Changing a minibinder against L-dopachrome isomerase

The target was a eukaryotic L-dopachrome isomerase: MLCGARGHSAPTMPTTMPSAASSSASCEEGPLSALPGDPSIILNTNVTIPPGEKRALAKALSAAVASCLGKPESYVAVCINDGNADGMIFGGSDEPCALACVYSLGAINKTNNEKLSAEVARLLQETCDVAPNRYYVNFFDVPRENCGYNGKTFAS

The starting design was a 64-residue minibinder: SNVDEQEPVSLLLIGVQKLMHQHGLVIPELLGKAKTMKAYIRALQFDEARAVHRDLERLVAERA

The site comprised two mostly helical stretches of the target. One ran from Pro50 to Ala60, with small residues (Gly52, Ala56, Ala60) set among charged ones (Glu53, Arg55, Lys59). The other ran from Arg122 to Asp129. The binder's first helix lay across both, while its second reached target Glu53, Glu126, Thr127 and Asp129.

All structures were computed, and each binding outcome is a prediction from a modeled interface, not a measurement. Every change was made in the binder, and each variant was compared with its parent, the best design up to that point.

Variant 1. I27T changed a loop isoleucine that had no lasting contact with the target. Predicted binding was improved, and the variant became the parent. Thr27 made no steady contact either, so the interface did not explain the gain. A small polar residue may simply have suited the loop better.

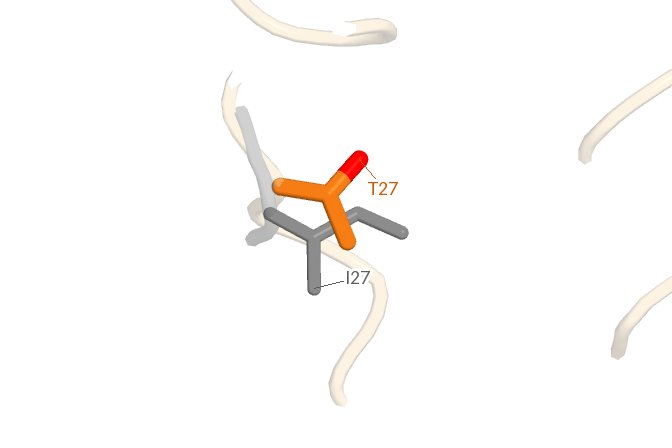
I27T, with no target residue near enough to draw; close-ups show old side chains in gray, new ones in orange and target residues in blue. Dashes in these pictures mark polar contacts in a single prediction; the text goes by what most predictions agree on, which may be fewer bonds.

Variant 2. L11H replaced a first-helix leucine that rested against target Ala56 and Lys59. The variant was predicted to bind far more weakly and was discarded. His11 only grazed Ala56 and no longer met Lys59. An alanine methyl group and the hydrocarbon stem of a lysine form a greasy surface, which a rigid, polar ring probably covered poorly.

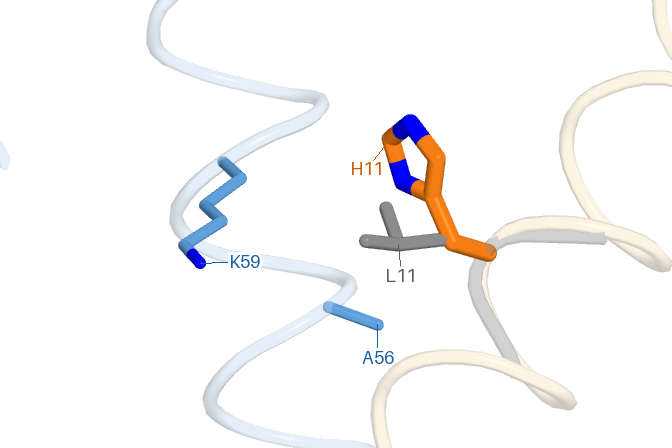
L11H beside target Ala56 and Lys59.

Variant 3. E7K+I14Q+K18E altered the first helix. Glu7 had lain against target Gly52, Arg55 and Ala56 and formed a salt bridge with Lys59. Ile14 had covered target Ala56 and Ala60, while Lys18 had no regular partner. Predicted binding was greatly reduced, and the parent stayed. The binder could not be placed reliably, leaving its contacts unknown. Repulsion between Lys7 and the basic target residues was plausible, as was a loss of nonpolar packing at position 14.

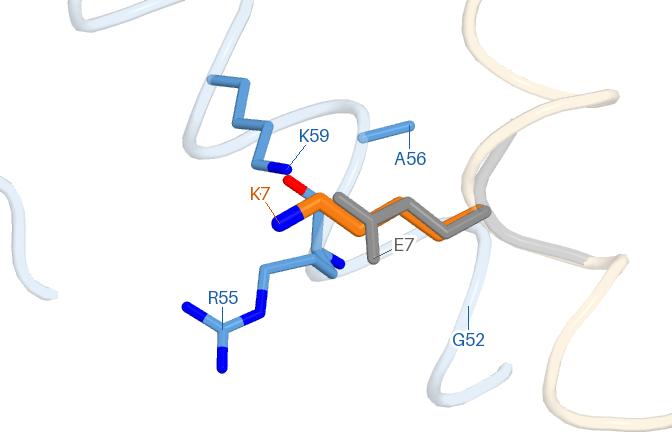
E7K overlaid on the parent's pose, with target Gly52, Arg55, Ala56 and Lys59.

Variant 4. L11M+Q17R changed the leucine on target Ala56 and Lys59 and a first-helix glutamine touching target Glu126. Predicted binding was essentially unchanged, and neither change was kept. Met11 preserved both contacts, as a flexible nonpolar chain might, and Arg17 added a salt bridge to Glu126. Exposed ion pairs often contribute little because water competes for them, although the two changes could also have offset each other.

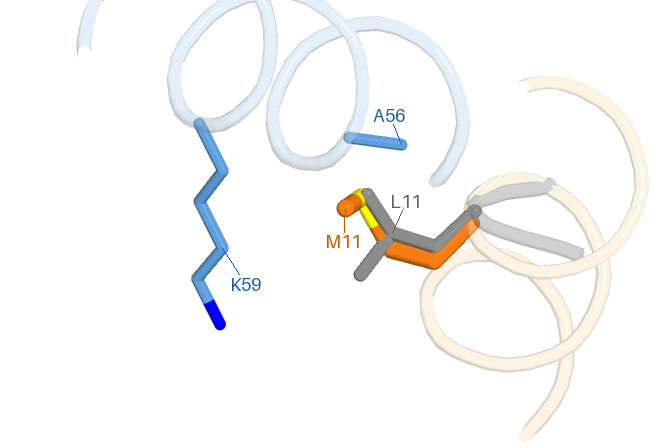
L11M beside target Ala56 and Lys59.

Variant 5. L31K+K35A replaced two second-helix residues, neither in steady contact with the target. This variant outperformed the parent in silico and took its place. Lys31 and Ala35 also stayed out of the interface, so any benefit was presumably indirect. Lysine suits exposed positions and alanine favors helices, but their contributions were not separated.

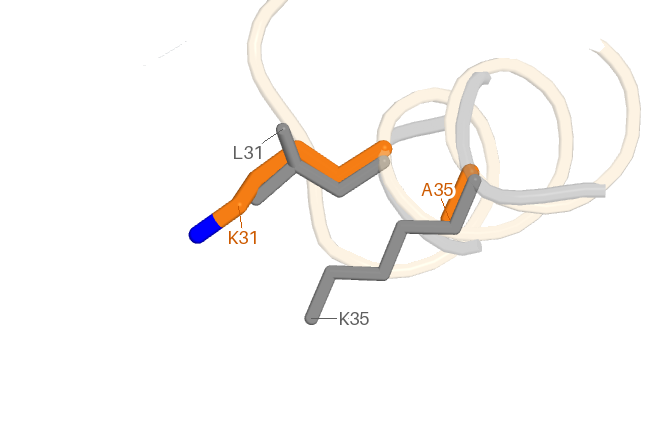
L31K+K35A, with no target residue near enough to draw.

Variant 6. K38H changed a second-helix lysine that hydrogen-bonded to the backbone of target Glu126 and Thr127, leaned on Thr127 and paired with Asp129. The change was predicted to destabilize the complex severely and was dropped. His38 exchanged that whole network for a hydrogen bond to target Glu53. Lysine's long, charged arm can serve backbone carbonyls at a helix end and a nearby carboxylate together, which the shorter, mostly neutral histidine probably could not.

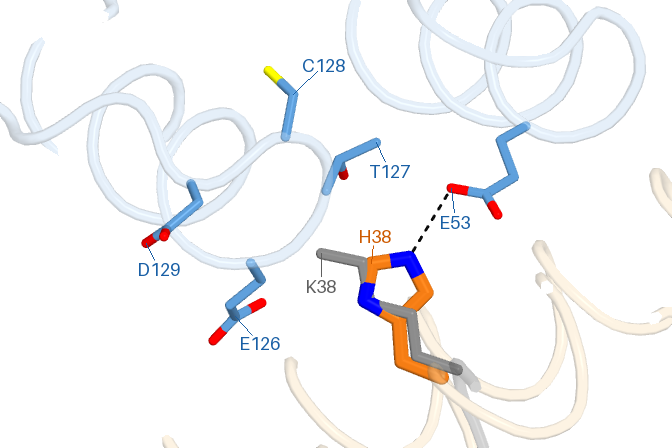
K38H with target Glu53, Glu126, Thr127, Cys128 and Asp129.

Variant 7. P8K+L19E+A43K changed two first-helix residues and one in the second helix, all without consistent target contacts. The variant scored far above the parent, and all three changes were carried forward. None of the new residues engaged the target steadily. Elsewhere, binder Val3 settled against target Pro51 and Arg55, and binder Asp4 gained a salt bridge to Arg55 while Glu7 lost one. Removing a proline may have regularized the start of the helix, but no change was tested alone.

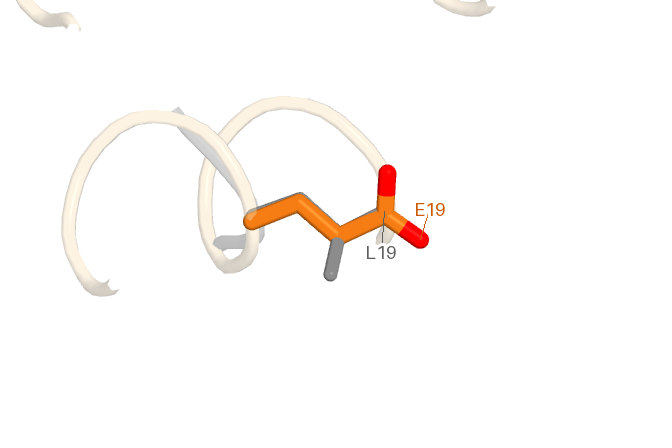
L19E, with no target residue near enough to draw.

Variant 8. E7Y+Q17K+R42N replaced the glutamate paired with target Lys59, the glutamine on target Glu126, and second-helix Arg42, which had a salt bridge to target Glu53 and a hydrogen bond to the Thr127 backbone. Predicted binding was sharply reduced, so the parent was retained. Tyr7 lay along target Gly52, Arg55, Ala56 and Lys59 without a salt bridge, Lys17 still touched Glu126, and Asn42 scarcely reached Glu53. Binder Lys38 gained a bridge to Glu53 but lost its bond to Glu126, and Val3 and Leu11 lost some packing. Removing charged anchors from both helices was the likely cost.

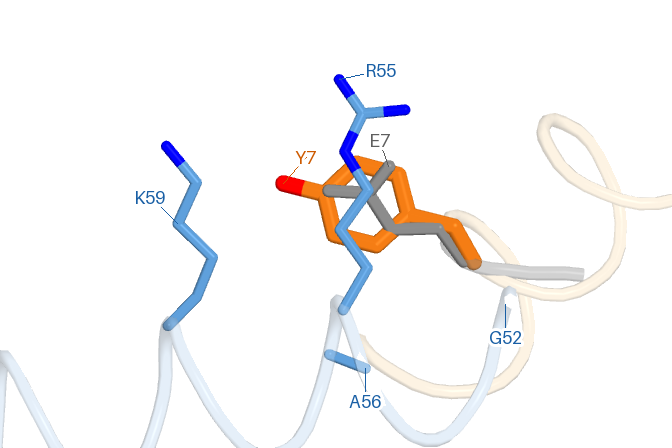
E7Y with target Gly52, Arg55, Ala56 and Lys59.

Variant 9. Q6T+E7A+Q17M changed Glu7 and Gln17, the partners of target Lys59 and Glu126, along with first-helix Gln6, which touched target Gly52 and Glu53 and hydrogen-bonded to the Gly52 backbone. The variant underperformed in silico and was set aside. Thr6 kept only the packing against Gly52, Ala7 touched only Gly52 and Arg55, and Met17 stayed on Glu126. Binder Ile14 gained contact with target Thr127, while Lys38 lost its packing there and its bridge to Asp129. The shorter residues at 6 and 7 probably could not replace the lost polar links.

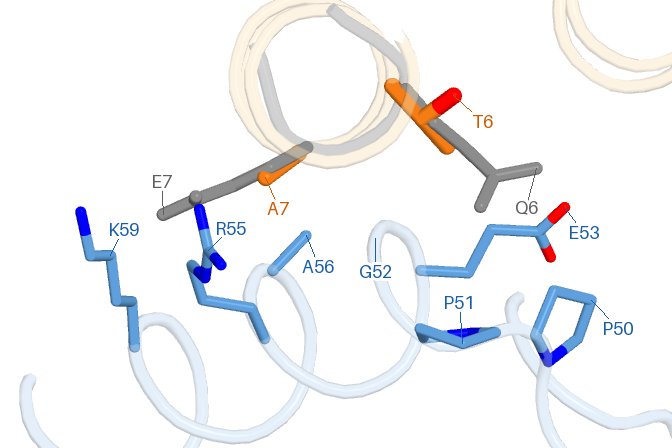
Q6T+E7A with target residues including Gly52, Glu53, Arg55 and Lys59.

Variant 10. V3T+S10N+K38R altered the valine on target Pro51 and Arg55, a first-helix serine against target Glu53, and the lysine holding target Glu126, Thr127 and Asp129. It scored far below the parent and was not kept. Thr3 and Asn10 retained their predecessors' contacts, but Arg38 held only the Glu126 backbone, and binder Ile41 left target Glu53. Positive charge alone may not have sufficed at position 38, though the other changes could have contributed.

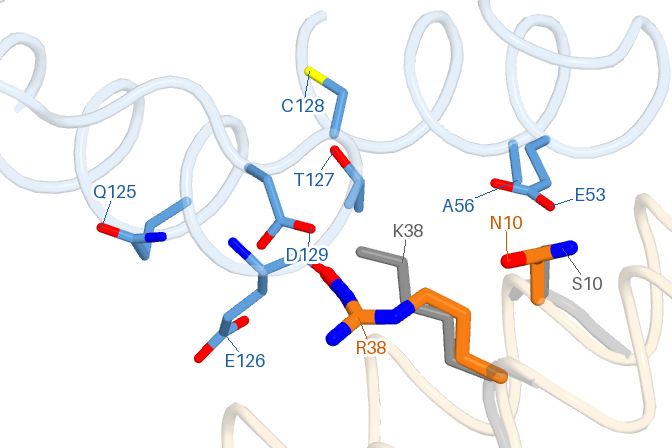
S10N+K38R with target residues including Glu53, Glu126, Thr127 and Asp129.

Variant 11. I14Y+Q17Y+H21L changed the far end of the first helix, where Ile14 met target Ala56 and Ala60, Gln17 met Glu126 and His21 met Arg122. The variant was predicted to bind much more weakly and was rejected. Tyr14 added packing against target Leu123 and Glu126 and a hydrogen bond to Thr127, Tyr17 only brushed Glu126, and Leu21 stayed on Arg122. Binder Lys18 paired with target Glu119 but approached the like-charged Arg122, while binder Lys38 and Ile41 lost packing. The bulky rings may have made room for themselves at the second helix's expense.

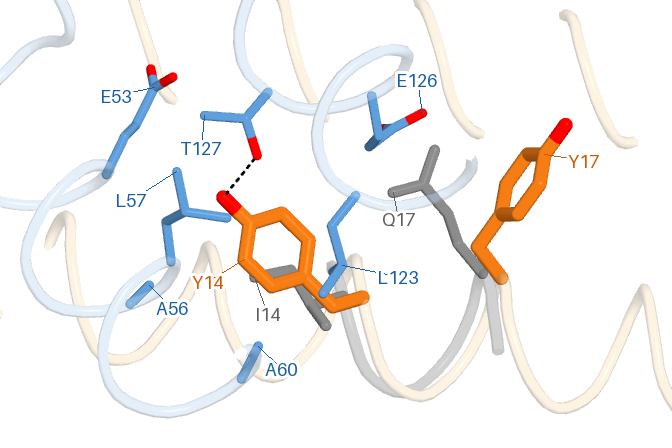
I14Y+Q17Y with target residues including Ala56, Ala60, Leu123, Glu126 and Thr127.

Variant 12. K38E+R42K changed the second-helix residues that bridged to target Asp129 and Glu53, respectively. The pair was predicted to destabilize the complex greatly, and the parent remained. No dependable binding arrangement emerged. Glu38 would have brought negative charge toward Asp129 and the backbone carbonyls, a likely mismatch, and Lys42 may not have reproduced arginine's hydrogen bonding.

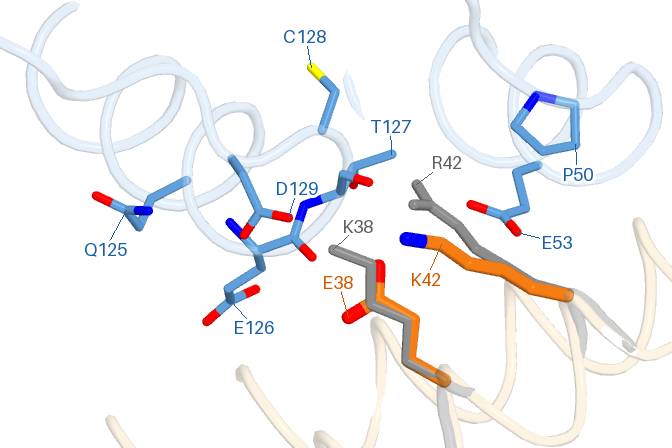
K38E+R42K overlaid on the parent's pose, with target residues including Glu53, Thr127 and Asp129.

Variant 13. L11M+K38V+R42Y replaced the leucine on target Ala56 and Lys59, together with the basic partners of target Asp129 and Glu53. Predicted binding was heavily reduced, and the changes were dropped. The binder's position was too uncertain to assign contacts. Since Met11 had appeared tolerable in variant 4, losing both basic side chains was the likelier cause.

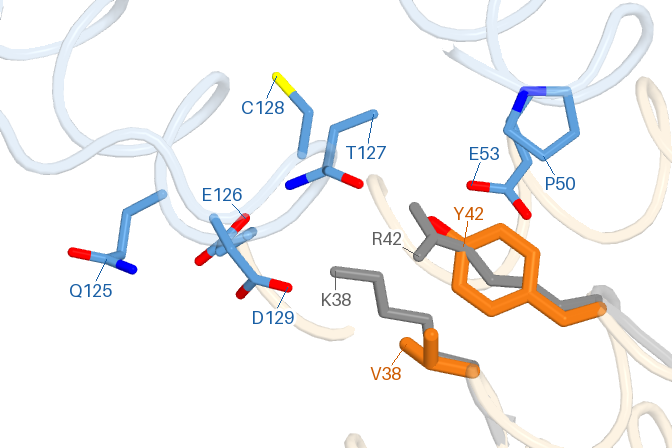
K38V+R42Y overlaid on the parent's pose, with target residues including Glu53, Thr127 and Asp129.

Variant 14. E7Q+L11Q+Q17L changed two residues that contacted target Ala56 and Lys59, plus the glutamine on target Glu126. The variant scored below the parent, which was kept. Gln7 preserved the packing but not the salt bridge, Gln11 touched only Ala56, and Leu17 remained on Glu126. Binder Ile14 gained contact with target Thr127, but that apparently did not make up for releasing Lys59.

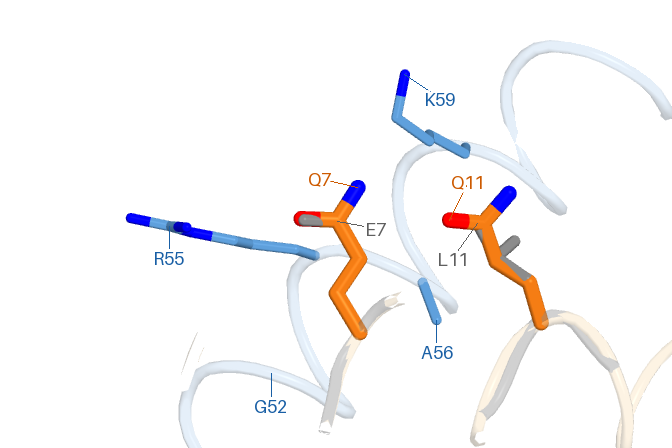
E7Q+L11Q with target Gly52, Arg55, Ala56 and Lys59.

Variant 15. E7K+S10P replaced the glutamate bridging to target Lys59 and the serine beside target Glu53. It underperformed by a wide margin in silico and was discarded. Modeling gave no trustworthy placement. Lys7 would have faced positive target residues, and proline lacks the backbone amide hydrogen that a helix relies on, so either change could have been responsible.

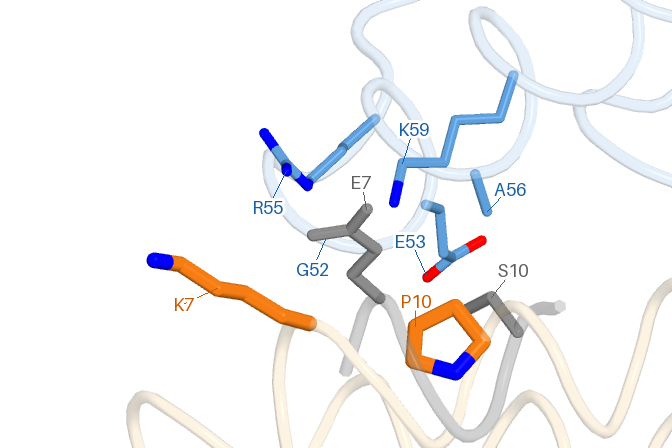
E7K+S10P overlaid on the parent's pose, with target Gly52, Glu53, Arg55, Ala56 and Lys59.

Variant 16. Q6N+L11F+K38P altered the glutamine bonded to target Gly52, the leucine on target Ala56 and Lys59, and the lysine paired with target Asp129. The variant was predicted to bind far more weakly and was not adopted. Its contacts could not be established. Proline probably removed the lysine's network and strained the second helix, while the shorter Asn6 and larger Phe11 may have added to the damage.

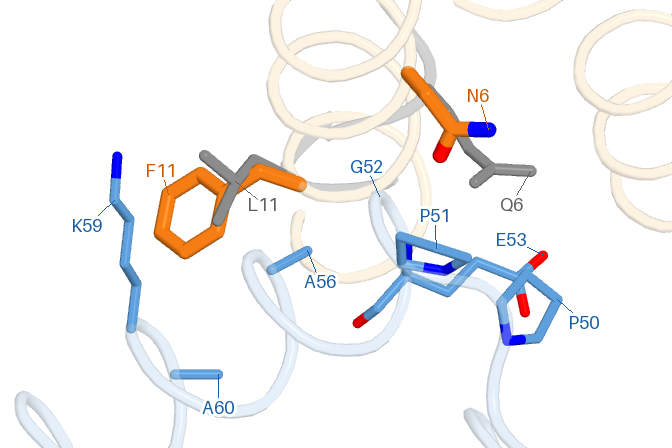
Q6N+L11F overlaid on the parent's pose, with target residues including Gly52, Glu53, Ala56 and Lys59.

Variant 17. S10Y changed only the serine against target Glu53. Predicted binding was greatly reduced, leaving the parent in place. Tyr10 touched target Glu53, Ala56 and Thr127, but binder Lys38 lost its packing against Thr127 and Ile41 lost contact with Glu53. The ring probably wedged into space that the second helix needed.

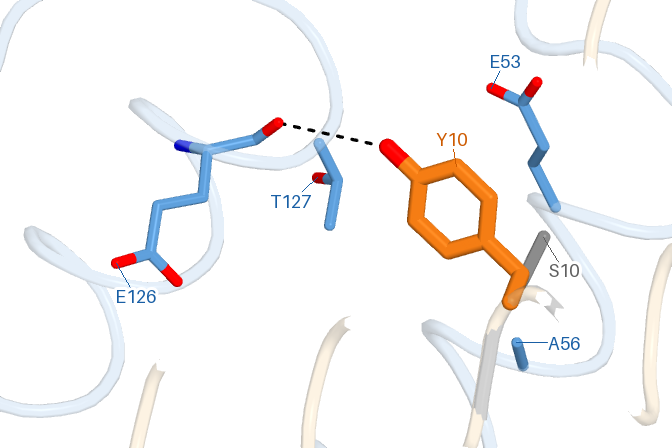
S10Y with target Glu53, Ala56, Glu126 and Thr127.

The best design overall was variant 7, which carried P8K+L19E+I27T+L31K+K35A+A43K and was predicted to bind far more tightly than the start, with a confidently modeled interface. Its sequence was: SNVDEQEKVSLLLIGVQKEMHQHGLVTPELKGKAATMKAYIRKLQFDEARAVHRDLERLVAERA

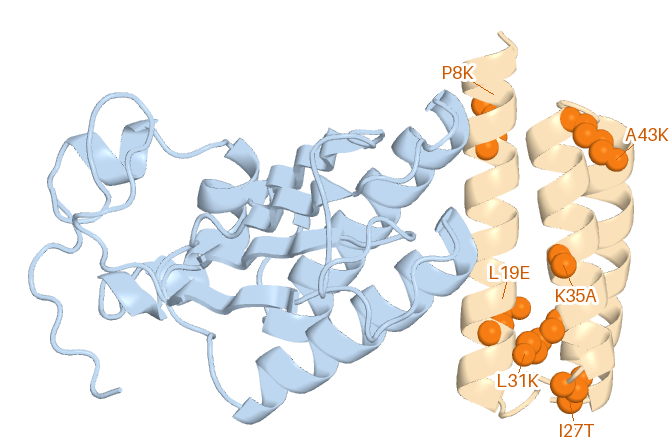
The whole final complex, with the target pale blue, the binder pale orange and side chains that differ from the start as orange spheres.

Against this target, the predictions favored a small nonpolar patch flanked by matched charges. On the binder's first helix, that meant aliphatic side chains at 11 and 14 over target Ala56, Lys59 and Ala60, acidic residues at 4 and 7 facing target Arg55 and Lys59, and Gln6 reaching the target's Gly52 backbone. On the second helix, it meant Lys38 and Arg42 engaging target Asp129, Glu53 and the backbone around Thr127, with Ile41 packed alongside. Position 10 appeared to need a small residue. Single changes supported the preferences at 10, 11 and 38, whereas the others rested on combined changes or modeled contacts alone.

The predictions disfavored removing or reversing those charges, placing polar residues at 11, introducing helical prolines and crowding the interface with aromatic rings, even when the rings added contacts. Every gain came from positions without steady target contact, so the favored approach was to preserve the contacting side chains and adjust the scaffold that presented them.